# A nanobody against the surface loops of a bacterial ester cyclase

The surface that this nanobody covered on its target, a bacterial ester cyclase, was made mostly of loops, with a small contribution from a helix. Leucine, proline and other nonpolar side chains lay beside exposed backbone groups that offered hydrogen bonds. All structures and binding effects described here were computed, and none was measured.

Target sequence: MSRDNATIVRQFVDDVITQGNIEAAGKYIWEDVVEQVPLPGQGPGLEGLKDILRAMRTGFPDIVFSIQEQITEHDKVASRFEWTGTHNGEFLGIPATGRPVRVWGIVIDRLEEGRIKDTRIIMDTMSLMGQLGVLPPPPTP

Starting nanobody: EVQLVESGGGLVQTGDSLRLSCAASGSIPDDAILAWFRQAPGKQRELVARVDGDGSTYYADFAKVRFTISRDTAKQTVYLQMSSLRPEDTAVYYCAVFQKMRFYWGQGTQVTVSS

The predicted pose of the binder on its target:
């Protein structure tokens, strides 16, 4: 069970996020999944998560999510990731800038019977805004 | 949801000053980031200036000397004082609020600077 959970998460990221097969998300995620750290406007359940994935692909049609490392404990998989893309559509209210981005983050997924049942994610959104040129980078010490 | 309305744009001459205002129709959280952006024809929208919740200000290089951003918390208004205007400042100027990890924009006000 726990060994397979990390593989399921990698397959989800590749198939649904990077390859863009968003309608296949139910193979990896329960319909009543709980997102514990929702993005602005994210609705409940699997449909809300699919809407966010569509929004990301709209903003970054060439998005690639790369899992850098994973830690598995019981029914949870923690994945450190880095995603890249070119800002060629609207995202988070920002019109396309044409800028490339590289954003890191961490997600913790809890799986039940081989599908994600709840999840929580953080990514470096301030760095994203700086790379897009809409907010200056944080001051250096 | 906050609604933003810019005003104060218009046609001016090189060297003139203008003050842009942006009124919010809702409550703006104290920690919200308020900003002015501009977009010239055929170009991407670019930051002009911002003021953070703690009052810190940031300016694009072209604006650092000639423009001043300020906010009036009591009136829910942000201003952009522009001086020594040049033809290259011609653009639509947008007021923006960054809150809850999302940008919200006004409809923009045209500034045209003639030689």
């Amino acid at each position: 069970m726990s060994r397979d959970n990390a593989t399921i998460v990698r397959q989800f990221v590749d198939d649904v996020i990077t390859q863009g097969n968003i309608e296949a998300a139910g193979k990896y995620i329960w319909e009543d999944v709980v997102e514990q750290v929702p993005l602005p406007g994210q609705g409940p359940g699997l449909e809300g998560l699919k809407d966010i994935l569509r929004a990301m692909r709209t903003g970054f049609p060439d998005i690639v999510f790369s899992i850098q490392e994973q830690i598995t404990e019981h029914d949870k998989v923690a994945s450190r990731f880095e995603w890249t893309g070119t800002h060629n559509g609207e995202f988070l209210g920002i019109p396309a800038t044409g800028r490339p981005v590289r954003v890191w983050g961490i997600v913790i997924d809890r799986l039940e019977e081989g599908r994600i049942k709840d999840t929580r994610i953080i990514m470096d959104t301030m760095s994203l805004m700086g790379q897009l040129g809409v907010l200056p980078p944080p001051p250096t010490p | 949801e906050v609604q933003l309305v810019e005003s104060g744009g218009g046609l001016v001459q090189t060297g003139d000053s203008l003050r842009l205002s942006c009124a919010a129709s809702g409550s703006i959280p104290d920690d919200a980031i308020l900003a002015w952006f501009r977009q010239a024809p055929g170009k991407q929208r670019e930051l002009v200036a911002r003021v953070d919740g703690d009052g810190s200000t940031y300016y694009a290089d072209f604006a650092k000397v000639r423009f001043t951003i300020s906010r009036d918390t009591a009136k829910q208004t942000v201003y952009l004082q522009m001086s020594s205007l040049r033809p290259e400042d011609t653009a639509v100027y947008y007021c923006a609020v960054f809150q809850k990890m999302r940008f919200y924009w006004g409809q923009g006000t045209q500034v045209t600077v003639s030689s």

Residues are numbered sequentially along each chain, without an antibody numbering scheme.

In the starting model, the binder's CDR3 loop reached across much of the site. Its F103 formed a backbone-to-backbone hydrogen bond with target L92 and rested against target I94, V134 and L135, while its F98, M101 and R102 made further contacts. The binder's framework also took part: W105 hydrogen-bonded to the backbone of target G93, and F37, Q44 and L47 met target V134, T97 and P136, respectively. Binder I33 in CDR1, with R50 and Y58 in CDR2, gathered around target L135 and P136.

Each mutant was built on, and compared with, the best design so far, called the template.

## 1. F103Y

Introduced into the binder, F103Y lowered the predicted affinity. The original phenylalanine lay among the nonpolar side chains of target I94, V134 and L135, where an added hydroxyl might shed water without finding a hydrogen-bond partner. This remained an inference, because the mutant could not be placed reliably on the target. F103 was kept.

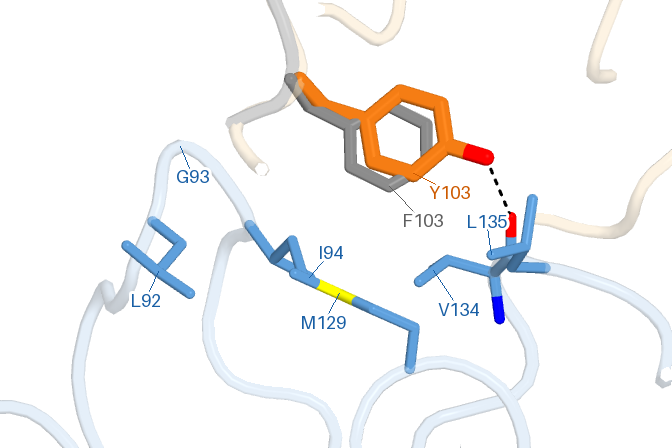
F103Y is shown with the old side chain in gray, the new one in orange and target residues, including L92, I94, V134 and L135, in blue. Only one of the repeated predictions is pictured each time, with dashes for its possible hydrogen bonds; the discussion ignores those that don't recur across predictions.

## 2. F98R/R102F

Set against the template, F98R/R102F was predicted to bind far worse. Binder F98 had leaned on target M129 and L135, while binder R102 had formed a salt bridge with target E90 and lain against L92. The mutant yielded no trustworthy pose. Putting a charge on a nonpolar patch and removing an ion pair could both have been costly, but their shares could not be separated. Neither mutation was retained.

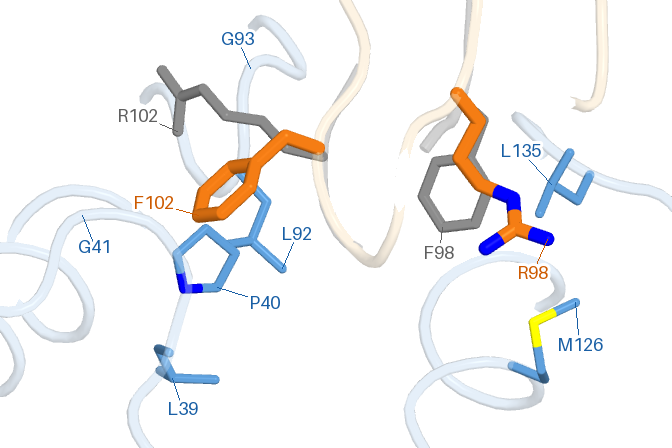
F98R/R102F is laid onto the template's pose, near target residues including P40, L92, M126 and L135.

## 3. K100N

K100N, when placed in the template, left predicted binding about where it was. The CDR3 lysine only grazed target P40, and the shorter, neutral asparagine did the same. With so little contact, the lysine's length and charge apparently mattered little. The template kept K100.

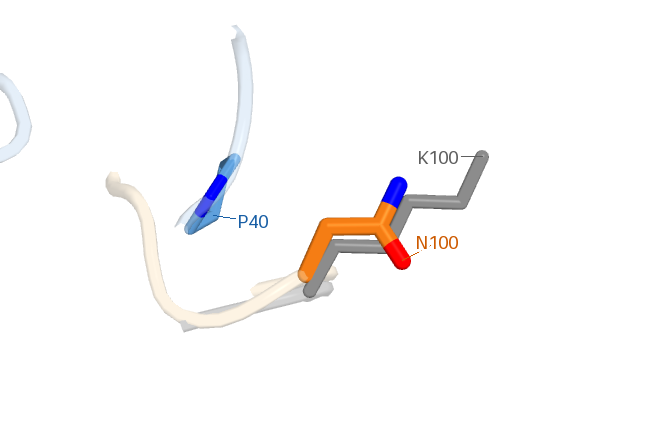
K100N is shown beside target P40.

## 4. R50G/F98L

In the model, R50G/F98L appeared to leave the nanobody worse at binding its target. Binder R50 had covered target L135 and P136, and binder F98 had met target M129 and L135. Both mutations thus trimmed side chains around the same target leucine, and glycine may also have loosened CDR2. No dependable pose emerged, and neither mutation could be blamed alone. The pair was dropped.

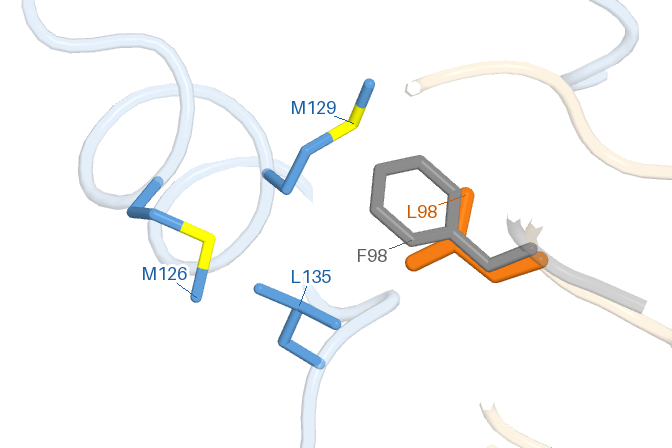
The F98L mutation is shown with target M126, M129 and L135.

## 5. M101G

When introduced into this binder, M101G impaired predicted binding. The methionine had rested on T125 in the target's helix, whereas the mutant's position on the target was uncertain. Glycine has no side chain to supply that packing and allows the backbone more freedom, so lost contact or a more mobile CDR3 could have explained the decline. M101 stayed.

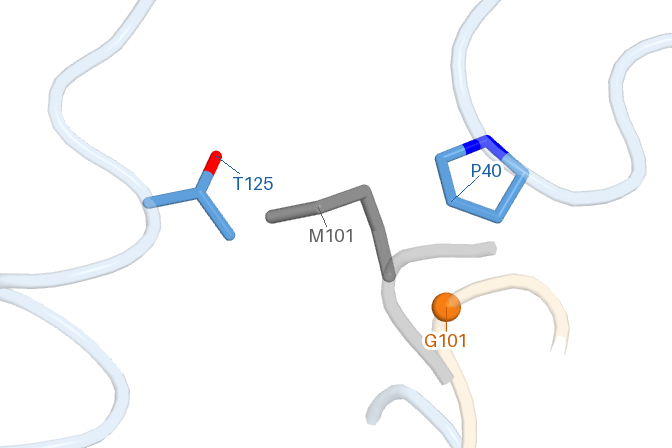
M101G is shown with target P40 and T125.

## 6. R102L

R102L amounted to a setback in computed binding. The arginine had paired with target E90 while packing against target L92. Leucine could in principle supply nonpolar contact, but it has neither a polar tip nor a flat end group. Losing these features may have hurt in this template, although there was no reliable pose to show it. The mutation was discarded.

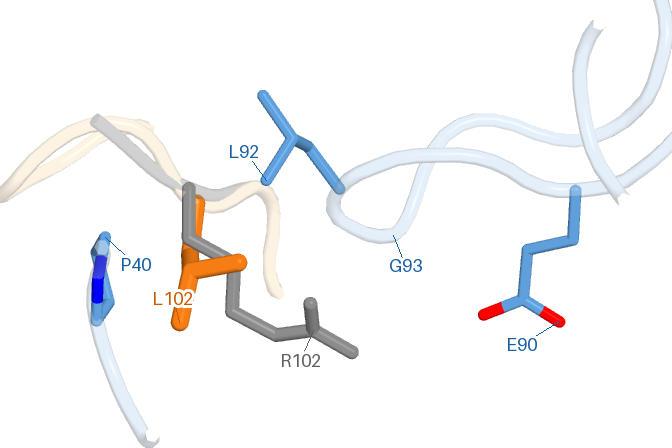
R102L is shown with target P40, E90, L92 and G93.

## 7. R50W

Introduced into CDR2, R50W gave a roughly conserved predicted affinity. Arginine had touched both target L135 and P136. Tryptophan kept only P136, and binder I33 lost its contact with L135 as well. Aromatic rings often pack well on proline, which may have offset those losses, but the larger side chain brought no net gain. The template was unchanged.

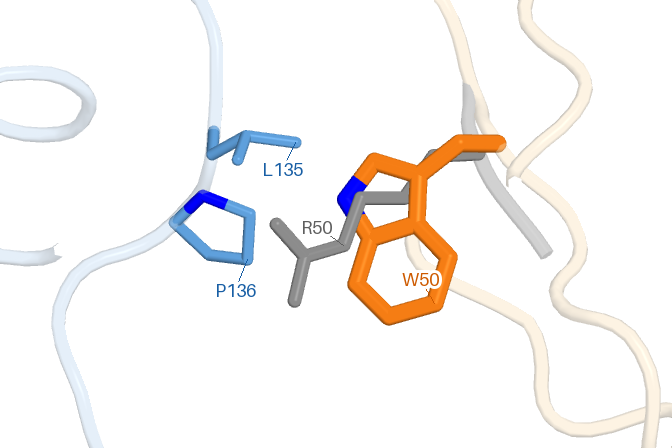
R50W is shown with target L135 and P136.

## 8. F98M

Compared with the template, F98M was about equivalent in predicted binding. The new methionine held on to target L135 but gave up target M129, which binder M101 picked up. Binder I33 and F103 both lost contact with L135, and the salt bridge from binder R102 to target E90 disappeared. The contacts did not explain why these losses cost so little. F98 remained in the template.

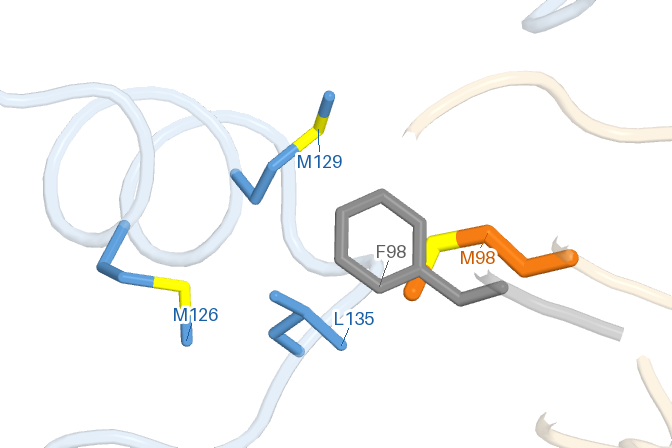
F98M is shown with target M126, M129 and L135.

## 9. R50S

R50S, when placed in the template, shifted predicted binding favorably. Where arginine had pressed against target L135 and P136, serine merely brushed P136, so added contact at this position could not account for the gain. Serine may have relieved this nonpolar stretch of a bulky, charged neighbor, whereas tryptophan had removed the charge but kept the bulk. The mutant became the template.

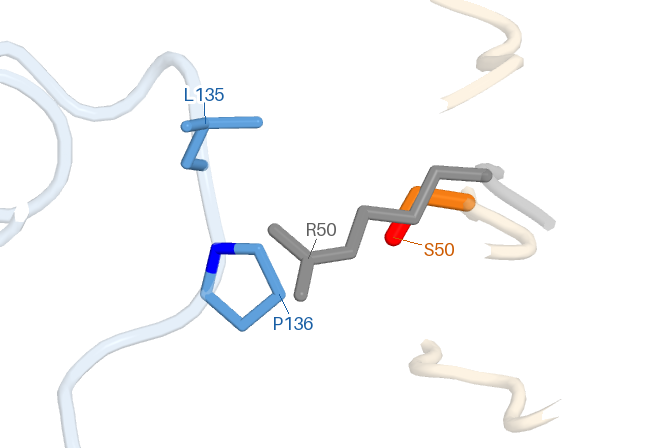
R50S is shown with target L135 and P136.

## 10. F98I/M101Y

In the model, F98I/M101Y appeared to leave the nanobody no better or worse at binding. Unlike phenylalanine, isoleucine at 98 missed target M129 and scarcely reached L135. Binder M101 had touched target L39 and T125 in this template, and its tyrosine replacement spread over T125, M126, M129 and L135. Binder F103 gained contact with target G93, while binder R102 lost its salt bridge. The larger residue at 101 may have compensated for the smaller one at 98. The pair was not carried forward.

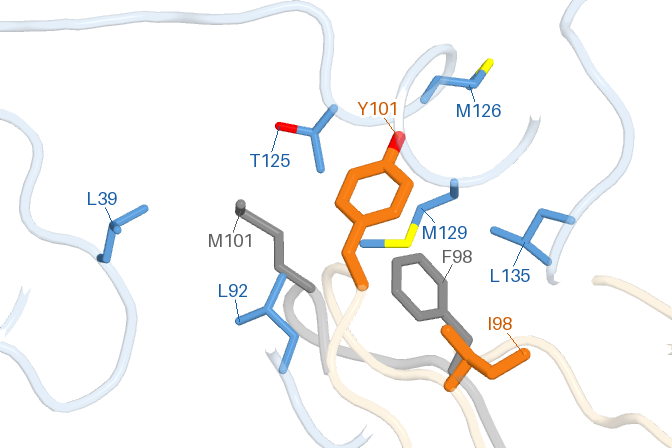
F98I/M101Y is shown with target residues including L39, T125, M126, M129 and L135.

## 11. F98Y/M101L

When introduced together, F98Y/M101L improved predicted binding. Tyrosine at 98 preserved the aromatic packing on target M129 and L135. Leucine at 101 kept target T125 and exchanged target L39 for P40. The gain came even though binder R102 lost its salt bridge to target E90, suggesting that a good nonpolar fit could outweigh that ion pair. Neither mutation was tested alone, and both entered the template alongside R50S.

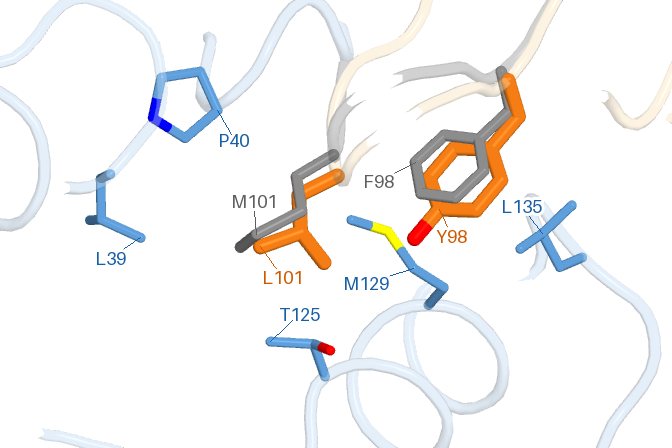
F98Y/M101L is shown with target L39, P40, T125, M129 and L135.

## 12. P29T

P29T amounted to an improvement in computed binding. Neither proline nor threonine at this CDR1 position made a lasting contact with the target, so the contacts offered no explanation. Releasing proline's constraint on the backbone may have let the loop settle differently. T29 was carried forward.

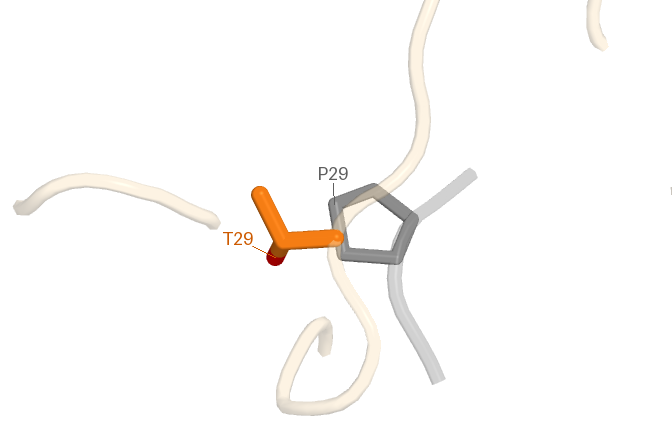
P29T is shown with no target residue close enough to be drawn.

## 13. R102Y

Introduced into the binder, R102Y raised the predicted affinity. In this template the arginine lay against target L92 but no longer paired with E90. Tyrosine kept L92 and extended onto target G93, while binder Q44 lost a hydrogen bond that it had been making to the backbone of target T97.

A flat ring can lie close to the backbone at a glycine, which may have favored tyrosine here. The earlier leucine and phenylalanine had replaced an arginine whose salt bridge was intact, and phenylalanine had come with F98R, so neither was a direct comparison. Y102 joined the template.

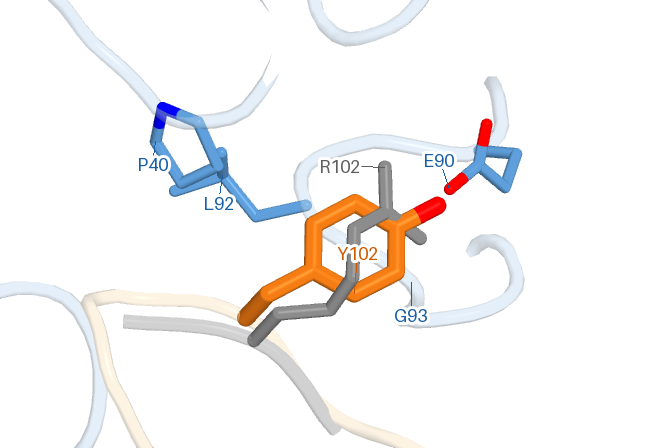
R102Y is shown with target P40, E90, L92 and G93.

## 14. L101Y

Set against the template, L101Y was predicted to bind worse. Leucine had touched both target P40 and T125, whereas tyrosine retained only T125. The broad contact that tyrosine had made beside binder I98 did not recur, perhaps because binder Y98 now occupied the surface of target M129 and L135. L101 was kept.

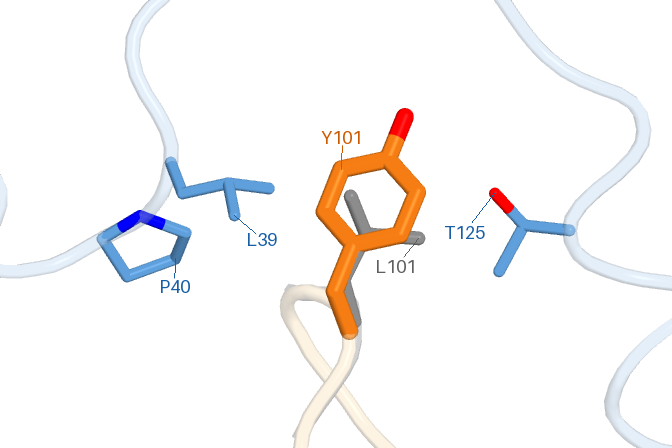
L101Y is shown with target L39, P40 and T125.

## 15. S50R

The reversion S50R, when placed in the template, shifted predicted binding unfavorably. Serine had only skimmed target P136, and arginine formed a hydrogen bond to its backbone, but binder L47 lost its packing against target L135. The new bond apparently did not repay the disturbed packing or the return of a bulky charge. The template retained S50.

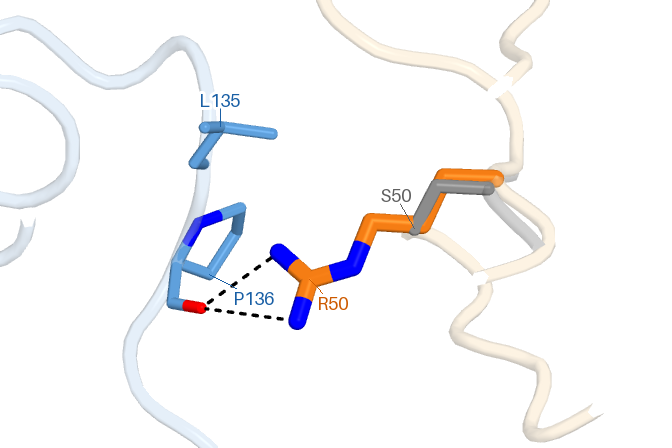
S50R is shown with target L135 and P136.

## The resulting design and the target's preferences

The best design overall carried P29T/R50S/F98Y/M101L/R102Y. It was predicted to bind far better than the starting nanobody, and its interface was modelled with moderate confidence.

Final nanobody: EVQLVESGGGLVQTGDSLRLSCAASGSITDDAILAWFRQAPGKQRELVASVDGDGSTYYADFAKVRFTISRDTAKQTVYLQMSSLRPEDTAVYYCAVYQKLYFYWGQGTQVTVSS

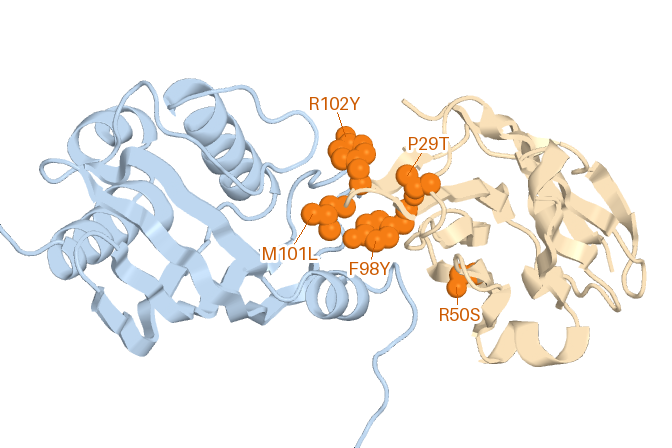
The whole final complex is shown with the target in pale blue, the binder in pale orange and the side chains that differ from the start as orange spheres.

The predictions favored an aromatic, largely nonpolar CDR3. Binder F103 sat at its center, hydrogen-bonded through its backbone to target L92 and surrounded by target G93, I94, M129, V134 and L135. Tyrosine at 98 and leucine at 101 were favored as a pair, the first covering target M129 and L135 and the second spanning P40 and T125. Once the salt bridge had gone, tyrosine at 102 suited target L92 and G93.

Outside CDR3, the predictions preferred a small serine at binder position 50 and, for unclear reasons, threonine at 29. Binder I33, F37, Q44, L47, Y58 and W105 completed the interface but were never varied.

The changes to avoid, by these predictions, were a hydroxyl on F103, glycine at 101, tyrosine at 101 beside Y98, leucine in place of a salt-bridged R102, and arginine at 50. F98R/R102F and R50G/F98L were disfavored as pairs. On this surface, well-fitted nonpolar contact appeared to count for more than an additional salt bridge or hydrogen bond.